The starting design was an antibody Fv modelled against the loops of a DUF2577 domain-containing protein from Bacillales. All structures and binding effects described here were computed rather than measured.

Target sequence: MKPNLNQGAGALLQVIREEVQRQLTGGRRKREPRQHVLGTIDAAYANDGSRPSVVIDGDPSPIGPFPYLSHYEPSAGDRVLLAKSGNKYVVTGKIV

Starting design: VH: EVQLVESGGGLVQPGGSLRLSCAASGFTFSDYYMSWVRQAPGKGPEWVANINKKGDVIHYVDSVKGRFTISRDNAKNSLYLQMNSLRAEDTAVYYCARVWAGDGLFEYWGQGTLVTVSS VL: DIQMTQSPSSLSASVGDRVTVTCRASEFIFDILNWYQQKPGKAPKVLIYAADDLQSGVPSRFSGSGSGTDFTLTISSLQPEDFATYYCQQGKSFPLTFGQGTKLEIK

The two are predicted to dock like this:
């Protein structure tokens, strides 16, 4: 299922809320993939609307490519939040 | 009710030029990547050119580089393809397409305009 | 360039049959594979995008599967209106490329 642009803002707020809760509880989750990650759009990204690779914080290598919410227009070097949707990570948009 | 209406096709001799236009309606044109896709008689589609929202990131299939120019006028909701130095192998129906760039997807297609390059 | 090879090039089937069409990419394209249907005299229309996502308004008898290099379009119960040519297309990298098509004829 393609991420829906019109639903992105609500999903983003829930993602942020969950991350704040994790930090408040000291990160005590079972060994599951993180629901939310921060990263940077690969510097080599061509700004052509294709799916971008992302350098995830704490990992020097770009990984991907990732789908993204339709309101977002990826640009090389953007700071982004990725959220888990089902079994996939989706770039939700640029953070400032 | 997305609508894409191509025009400007016709018969032209090799070496000639044509300018195709595509009039868009039913959506906010400036929010979308756009593309030209062509289909020669009896063949599958071939992507020709892609243009981003602002018109400053452009890609072409190699066979048309240096001969074709894609452009857009967001104030007029219009997409263009300037075709120079036309060859017989450029003969095709040319479609204007709205693009979802994240999947390289041609979401909506016009009905096409026929370009015939023949002596 | 990424070459897309469809199989079969054509097939005939009866109403109610289960039909599969395959598409192979010459390079790894993740799930960035789209399927189109084209009827004579008409522009192609989207059936499936991102390998397995059904386009809005497309009947649920259509489904897609696969990832990497091998992809399949399935029609679970063929209807008379499904007579058409089907194309796969990779969206991973420029040039964007289509398969050569599979013509489906109804017996």
């Amino acid at each position: 299922m393609k991420p829906n642009l019109n639903q992105g803002a609500g999903a983003l707020l829930q993602v942020i809320r969950e991350e704040v809760q994790r930090q408040l509880t000291g990160g005590r989750r079972k060994r599951e993939p993180r629901q939310h990650v921060l990263g940077t759009i690969d510097a080599a990204y061509a700004n052509d609307g294709s799916r971008p690779s992302v350098v995830i914080d704490g990992d020097p290598s770009p990984i991907g490519p990732f789908p993204y919410l339709s309101h977002y227009e990826p640009s090389a070097g953007d700071r982004v939040l990725l959220a888990k949707s089902g079994n996939k990570y989706v770039v939700t948009g640029k953070i400032v | 009710e997305v609508q894409l209406v191509e025009s400007g096709g016709g018969l032209v001799q090799p070496g000639g030029s044509l300018r195709l236009s595509c009039a868009a309606s039913g959506f906010t044109f400036s929010d979308y990547y756009m593309s030209w896709v062509r289909q020669a008689p009896g063949k599958g589609p071939e992507w020709v050119a892609n243009i981003n929202k602002k018109g400053d990131v452009i890609h072409y299939v190699d066979s048309v580089k240096g001969r074709f120019t894609i452009s857009r006028d967001n104030a007029k909701n219009s997409l263009y393809l300037q075709m120079n130095s036309l060859r017989a192998e450029d003969t095709a129906v040319y479609y204007c397409a709205r693009v979802w760039a994240g999947d390289g997807l041609f979401e909506y297609w016009g009905q096409g305009t026929l370009v015939t390059v023949s002596s | 360039d990424i070459q897309m090879t469809q199989s079969p090039s054509s097939l005939s089937a009866s109403v109610g049959d289960r039909v599969t069409v395959t598409c192979r990419a010459s390079e790894f394209i993740f799930d960035i594979l789209n399927w189109y249907q084209q009827k004579p005299g008409k522009a192609p229309k989207v059936l499936i995008y991102a390998a397995d996502d059904l386009q809005s308004g497309v009947p649920s008898r259509f489904s897609g599967s696969g990832s990497g290099t091998d992809f399949t379009l399935t029609i679970s119960s063929l209807q008379p209106e499904d007579f058409a040519t089907y194309y796969c297309q990779q969206g991973k990298s420029f040039p964007l490329t289509f398969g050569q098509g599979t013509k489906l004829e109804i017996k």

Residues are numbered sequentially along each chain. Heavy Tyr33, Val57, Ala101 and Gly102 and light Phe94 gathered around target Asp48 and Gly49. Heavy Asp103 and light Asp31 formed salt bridges with target Arg51, and heavy Lys53 formed one with target Glu73. Light Phe30 rested on target Pro65, and heavy Trp100 on target Tyr68 and Ser70.

The first variant carried heavy Asn52Tyr, in CDR-H2, where the asparagine only grazed target Glu73. It was likely a poorer binder than the starting design. No reliable pose emerged, although one possibility is that the ring was too large for the space.

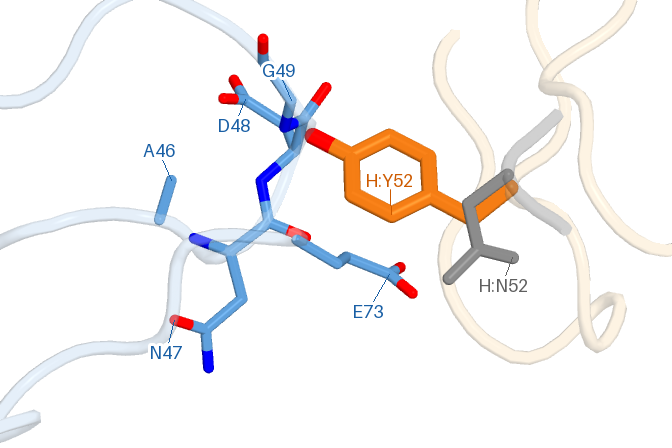
Heavy Asn52Tyr is laid onto the earlier pose, with the old side chain gray, the new one orange and target residues, including Asp48 and Glu73, blue. Only one of the repeated predictions is pictured each time, with dashes for its possible hydrogen bonds; the description keeps to bonds found in a majority of the models.

Light Phe30Tyr/Asp31Val/Phe94Met altered CDR-L1 and CDR-L3. The two phenylalanines had touched target Pro65 and Asp48, respectively, and the aspartate had paired with target Arg51 and Lys88. In short, the prediction was worse binding. The variant could not be placed with confidence. Losing the salt bridges was a plausible cost, but the three effects could not be separated.

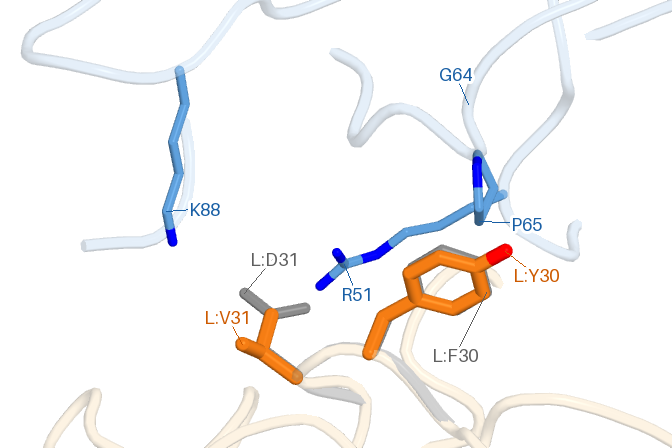
Light Phe30Tyr/Asp31Val is overlaid on the earlier pose beside target Arg51, Pro65 and Lys88.

Heavy Leu105Asn changed a CDR-H3 residue that had no lasting contact with the target. Once it was introduced, the predicted interaction weakened. The pose was uncertain, and direct contacts offered no explanation.

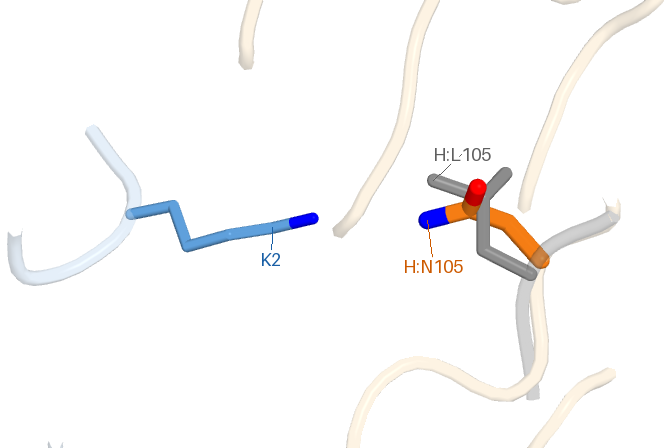
Heavy Leu105Asn is shown on the earlier pose with target Lys2.

Heavy Val57Phe enlarged a CDR-H2 side chain that lay against target Asp48. With this substitution, affinity was expected to decrease. No dependable arrangement was found, perhaps because the ring crowded the target loop.

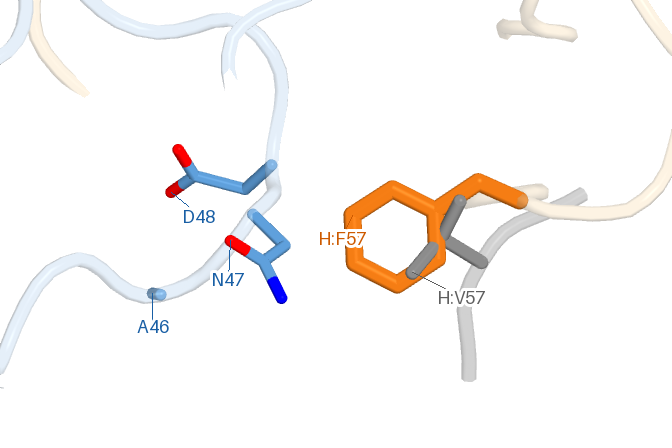
Heavy Val57Phe appears beside target Ala46, Asn47 and Asp48.

The next variant combined heavy Ala101Pro with light Phe30Arg/Asp53Leu. The alanine, in CDR-H3, had touched target Gly49 and the phenylalanine target Pro65, while the aspartate, in CDR-L2, had no steady partner. Predicted binding trailed that of the starting design, which remained the best design so far. The pose was unresolved. Proline may have constrained the loop, or arginine may have suited Pro65 less well than a ring, but neither was tested alone.

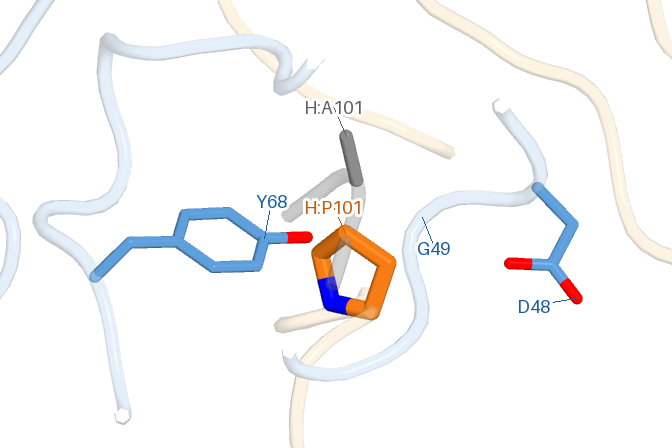
Heavy Ala101Pro is drawn with target Asp48, Gly49 and Tyr68.

Heavy Tyr33Phe/Gly104Leu was tried together with light Lys92Arg. The tyrosine, in CDR-H1, had lain against target Asp48 and Gly49, hydrogen bonding to the Gly49 backbone and to target Glu73. Neither the CDR-H3 glycine nor the CDR-L3 lysine had made a steady contact. This binder was predicted to grip the target far better, and it became the best design so far.

In a shifted pose, heavy Phe33 touched target Asp48, Gly49 and Glu73, heavy Leu104 met target Ser50, and light Arg92 reached target Pro65. Heavy Val57 gained contact with target Asn47, and heavy His59 a hydrogen bond to target Asp48. In exchange, heavy Trp100 left target Tyr68, heavy Ala101 left target Gly49, and heavy Gly102 lost its bond to target Arg51. The added packing probably outweighed these losses, although this variant could not apportion the credit.

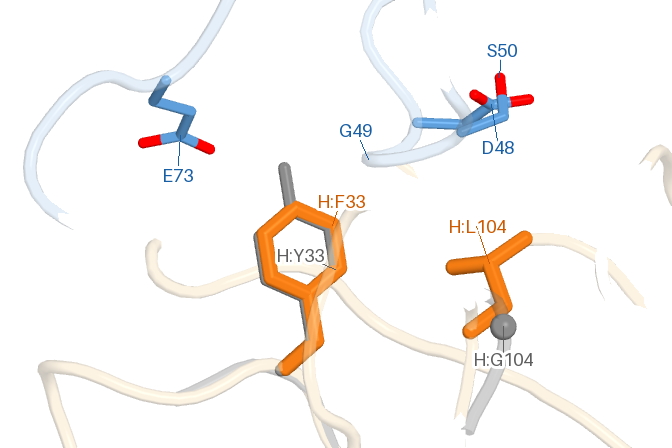
Heavy Tyr33Phe/Gly104Leu is shown with target Asp48, Gly49, Ser50 and Glu73, the old binder laid onto the new pose.

Heavy Leu104Gly then removed the side chain resting on target Ser50 while keeping the other two substitutions. The result was likely a far poorer binder than the best design so far. It had no convincing pose. This single reversal showed that the leucine mattered in this background, presumably by filling space against the target or by steadying a loop that glycine left flexible.

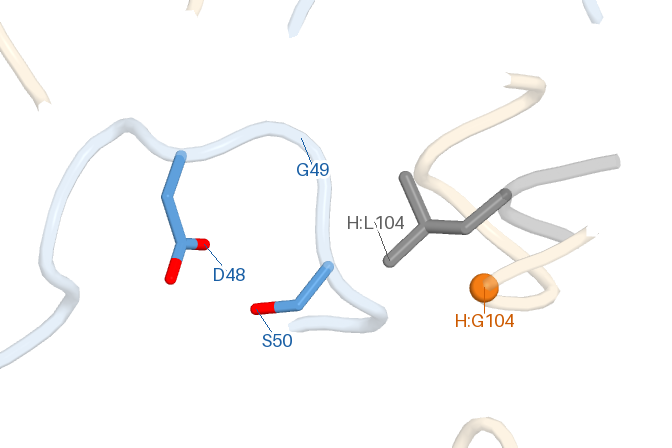
Heavy Leu104Gly appears with target Asp48, Gly49 and Ser50.

Heavy Phe33His/Gly102Leu/Leu104Arg replaced the ring on target Asp48, Gly49 and Glu73, the glycine whose backbone bonded to target Gly49 and Tyr68, and the leucine on target Ser50. The forecast, in brief, was far worse binding. No trustworthy pose was obtained. Bulk at a close backbone approach, or polar groups in place of nonpolar packing, could each have been responsible.

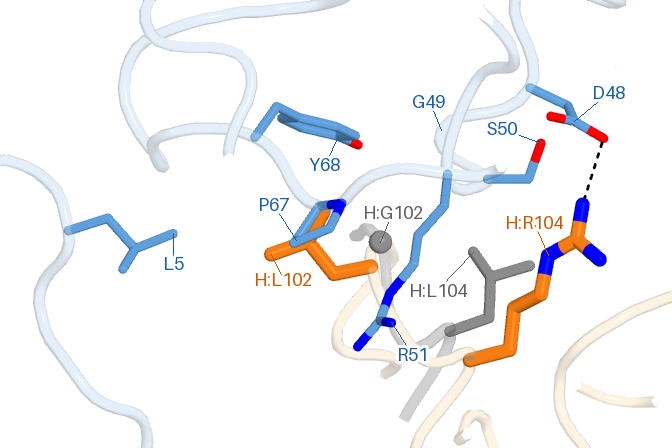
Heavy Gly102Leu/Leu104Arg is drawn among target residues including Gly49, Ser50, Arg51 and Tyr68.

Light Phe28Val shrank a CDR-L1 residue that did not regularly touch the target. After the substitution, the modelled interaction persisted essentially unaltered. Valine made no steady contact either, suggesting that the position lay outside the working interface. The phenylalanine was retained.

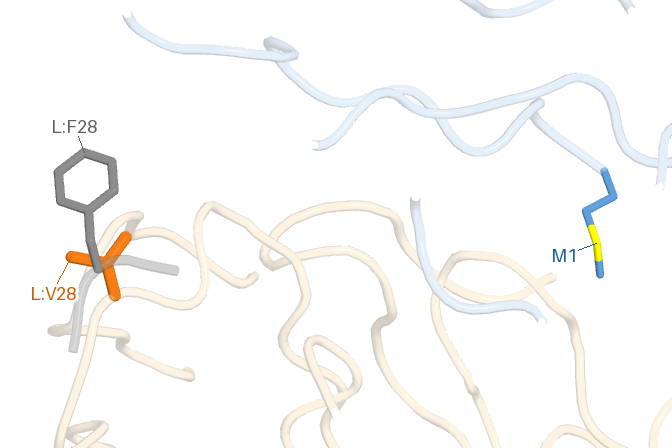
Light Phe28Val is shown with target Met1.

Light Ile32Tyr, also in CDR-L1, replaced a side chain that leaned on target Arg51. In this case affinity was predicted to fall steeply. The complex could not be modelled confidently, but the larger ring may have disturbed Arg51 and its salt bridges.

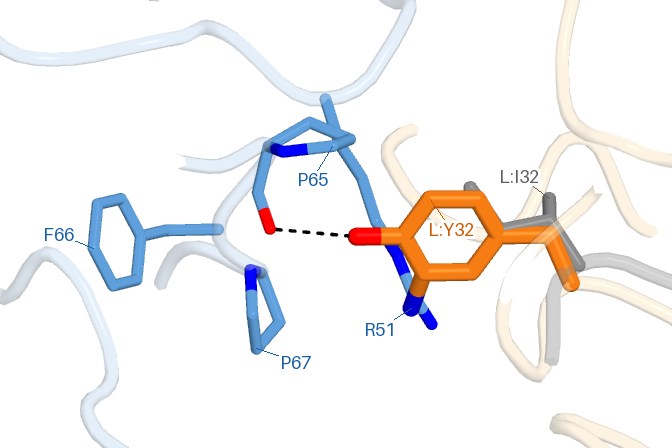
Light Ile32Tyr appears beside target Arg51, Pro65, Phe66 and Pro67.

Light Phe94Val reduced the CDR-L3 side chain lying against target Asp48. Its predicted binding surpassed that of the best design so far, and it was carried forward. Valine kept the contact and added a hydrogen bond from its backbone to Asp48. As the pose shifted, heavy Asn52 met and hydrogen bonded to target Glu73, and heavy Lys53 bonded to the backbone of target Ser70. Target Asp48 lost its packing with heavy Phe33 and Val57 and its hydrogen bond with heavy His59. The smaller side chain probably let the light chain backbone approach the carboxylate.

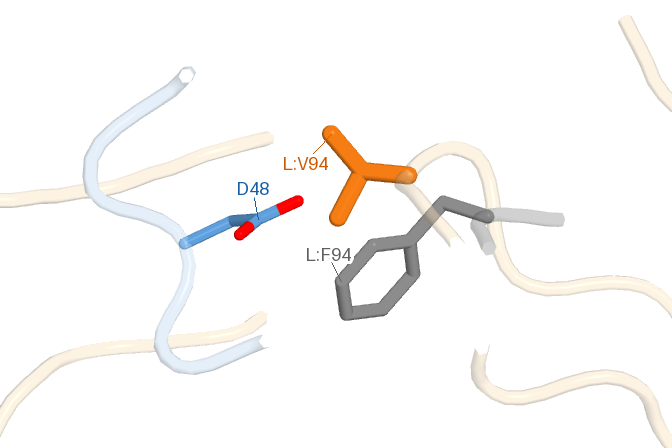
Light Phe94Val is drawn next to target Asp48.

Heavy Asp103Met removed the CDR-H3 charge paired with target Arg51. With it, the binder was expected to grip the target about as well as before, and the substitution was not kept. Methionine only brushed Arg51, and light Ile32 no longer packed against that residue. The salt bridge apparently contributed little overall, as can happen when the cost of shedding water offsets the attraction between charges.

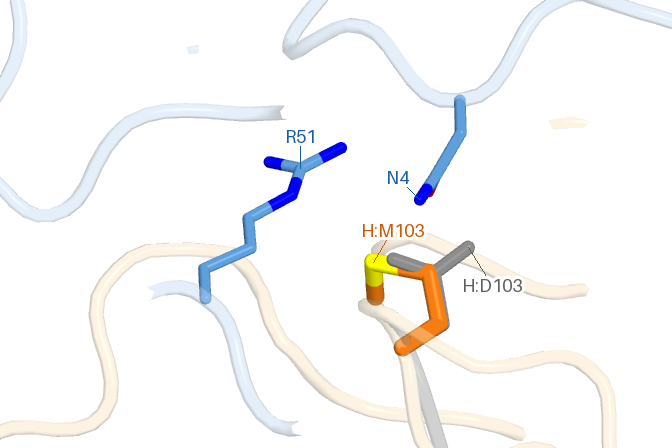
Heavy Asp103Met is shown with target Asn4 and Arg51, the old binder superimposed on the new pose.

Heavy Leu104Ile exchanged the leucine, by then touching target Gly49 and Ser50, for its isomer. This was likely a poorer binder than the best design so far. Isoleucine touched the same residues, and heavy Ala101 regained target Gly49, so the contacts did not explain the decline. Branching closer to the backbone may have suited the loop less well.

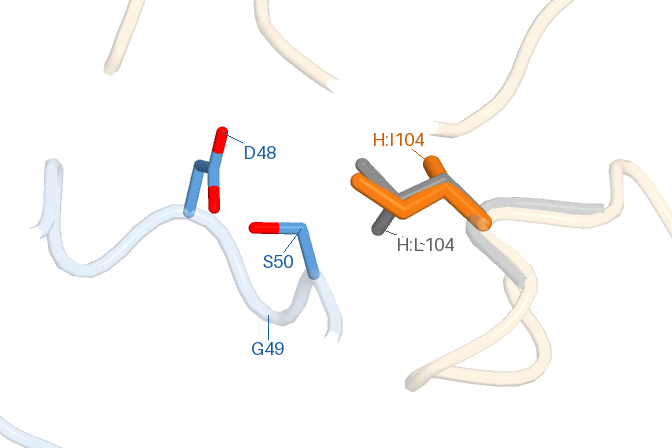
Heavy Leu104Ile appears with target Asp48, Gly49 and Ser50, the old binder laid onto the new pose.

Light Ser93Gly removed a CDR-L3 side chain from a residue that only skimmed target Asp48. Put briefly, binding was likely better, and the substitution was adopted. Glycine made only faint contact with target Asp48 and Ser50, but heavy Phe33 returned to Asp48, and heavy Asp56 no longer sat near the like charge of target Glu73. The benefit therefore seemed indirect, perhaps because a more flexible loop let the binder settle differently.

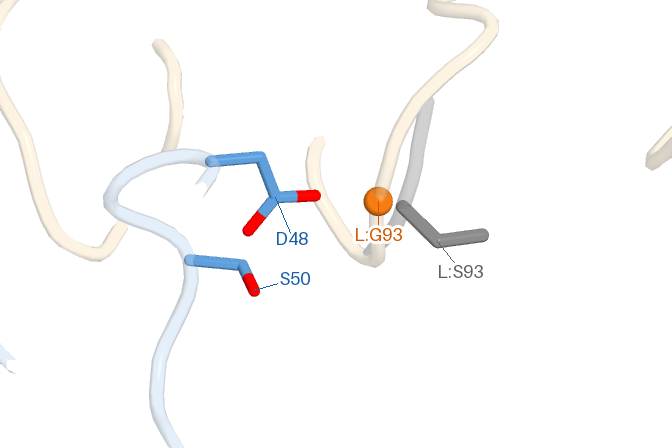
Light Ser93Gly is shown near target Asp48 and Ser50, the old binder overlaid on the new pose.

Light Gly91Ala added a methyl group in the same loop, where glycine lightly touched target Ser50. Once it was in place, the computed interaction weakened. Alanine still only grazed Ser50, while heavy Phe33 lost target Asp48 and heavy Asp56 again approached target Glu73. The methyl group appeared to undo the preceding adjustment, and glycine stayed.

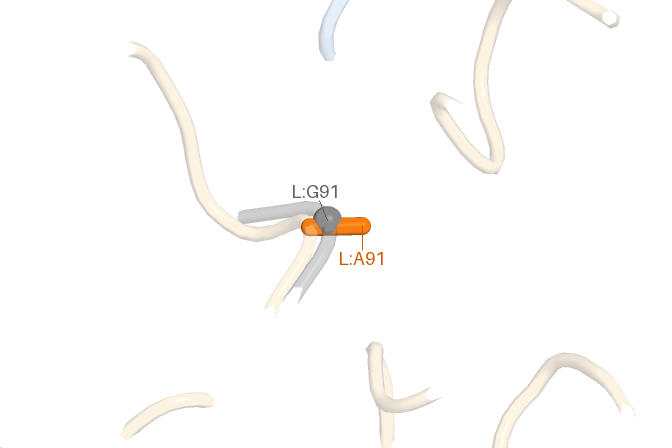
Light Gly91Ala is shown with the old binder laid onto the new pose and no target residue near enough to draw.

Heavy Asp103Glu/Leu105Ala was combined with light Ile32Leu. The aspartate had paired with target Arg51, the leucine had no steady contact, and the isoleucine by then only brushed target Arg51 and Pro65. Affinity was predicted to stay about level, so the variant was set aside. Glutamate preserved the salt bridge, light Leu32 lay against Arg51, and heavy Ala105 had no regular partner. The substitutions may each have been tolerated, or their effects may have cancelled.

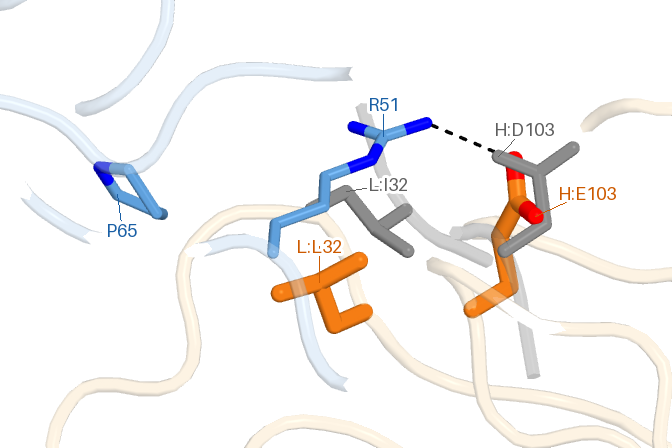
Light Ile32Leu and heavy Asp103Glu are drawn with target Arg51 and Pro65.

The best design overall carried heavy Tyr33Phe/Gly104Leu and light Lys92Arg/Ser93Gly/Phe94Val. It had a confidently modelled interface and was predicted to bind far better than the starting design.

Final design: VH: EVQLVESGGGLVQPGGSLRLSCAASGFTFSDYFMSWVRQAPGKGPEWVANINKKGDVIHYVDSVKGRFTISRDNAKNSLYLQMNSLRAEDTAVYYCARVWAGDLLFEYWGQGTLVTVSS VL: DIQMTQSPSSLSASVGDRVTVTCRASEFIFDILNWYQQKPGKAPKVLIYAADDLQSGVPSRFSGSGSGTDFTLTISSLQPEDFATYYCQQGRGVPLTFGQGTKLEIK

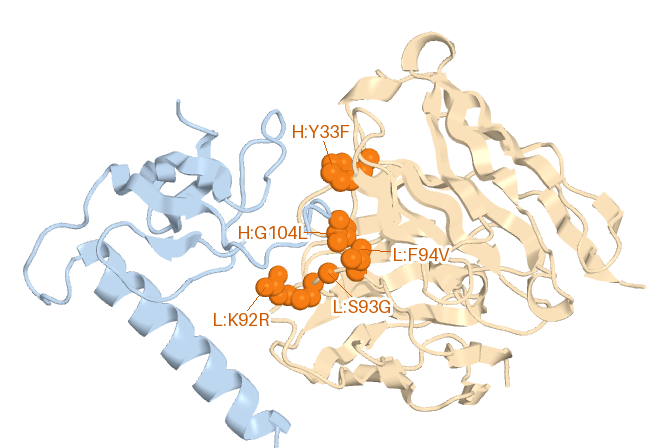
The whole final complex is shown with the target pale blue, the binder pale orange and the side chains that differ from the start as orange spheres.

The predictions favored a binder fitted closely around the target loop from Ala46 to Arg51. The clearest preference was for leucine at heavy 104, covering target Asp48, Gly49 and Ser50, where isoleucine fell short and glycine far short. Nearby, heavy Gly102 supplied backbone hydrogen bonds. CDR-L3 did best with small residues, namely glycine at light 91 and 93 and valine at light 94, whose backbone bonded to target Asp48. Heavy Phe33 and light Arg92 also lay in the interface, although their individual worth was never isolated.

Around this core, the favored design placed heavy Asn52 on target Glu73, light Phe30 on target Pro65, and light Asp31 and heavy Asp103 on target Arg51, though the charge at heavy 103 appeared dispensable. The predictions argued against the aromatic rings tried at heavy 52, heavy 57 and light 32, against asparagine at heavy 105 and, more tentatively, against letting an acidic side chain approach target Glu73.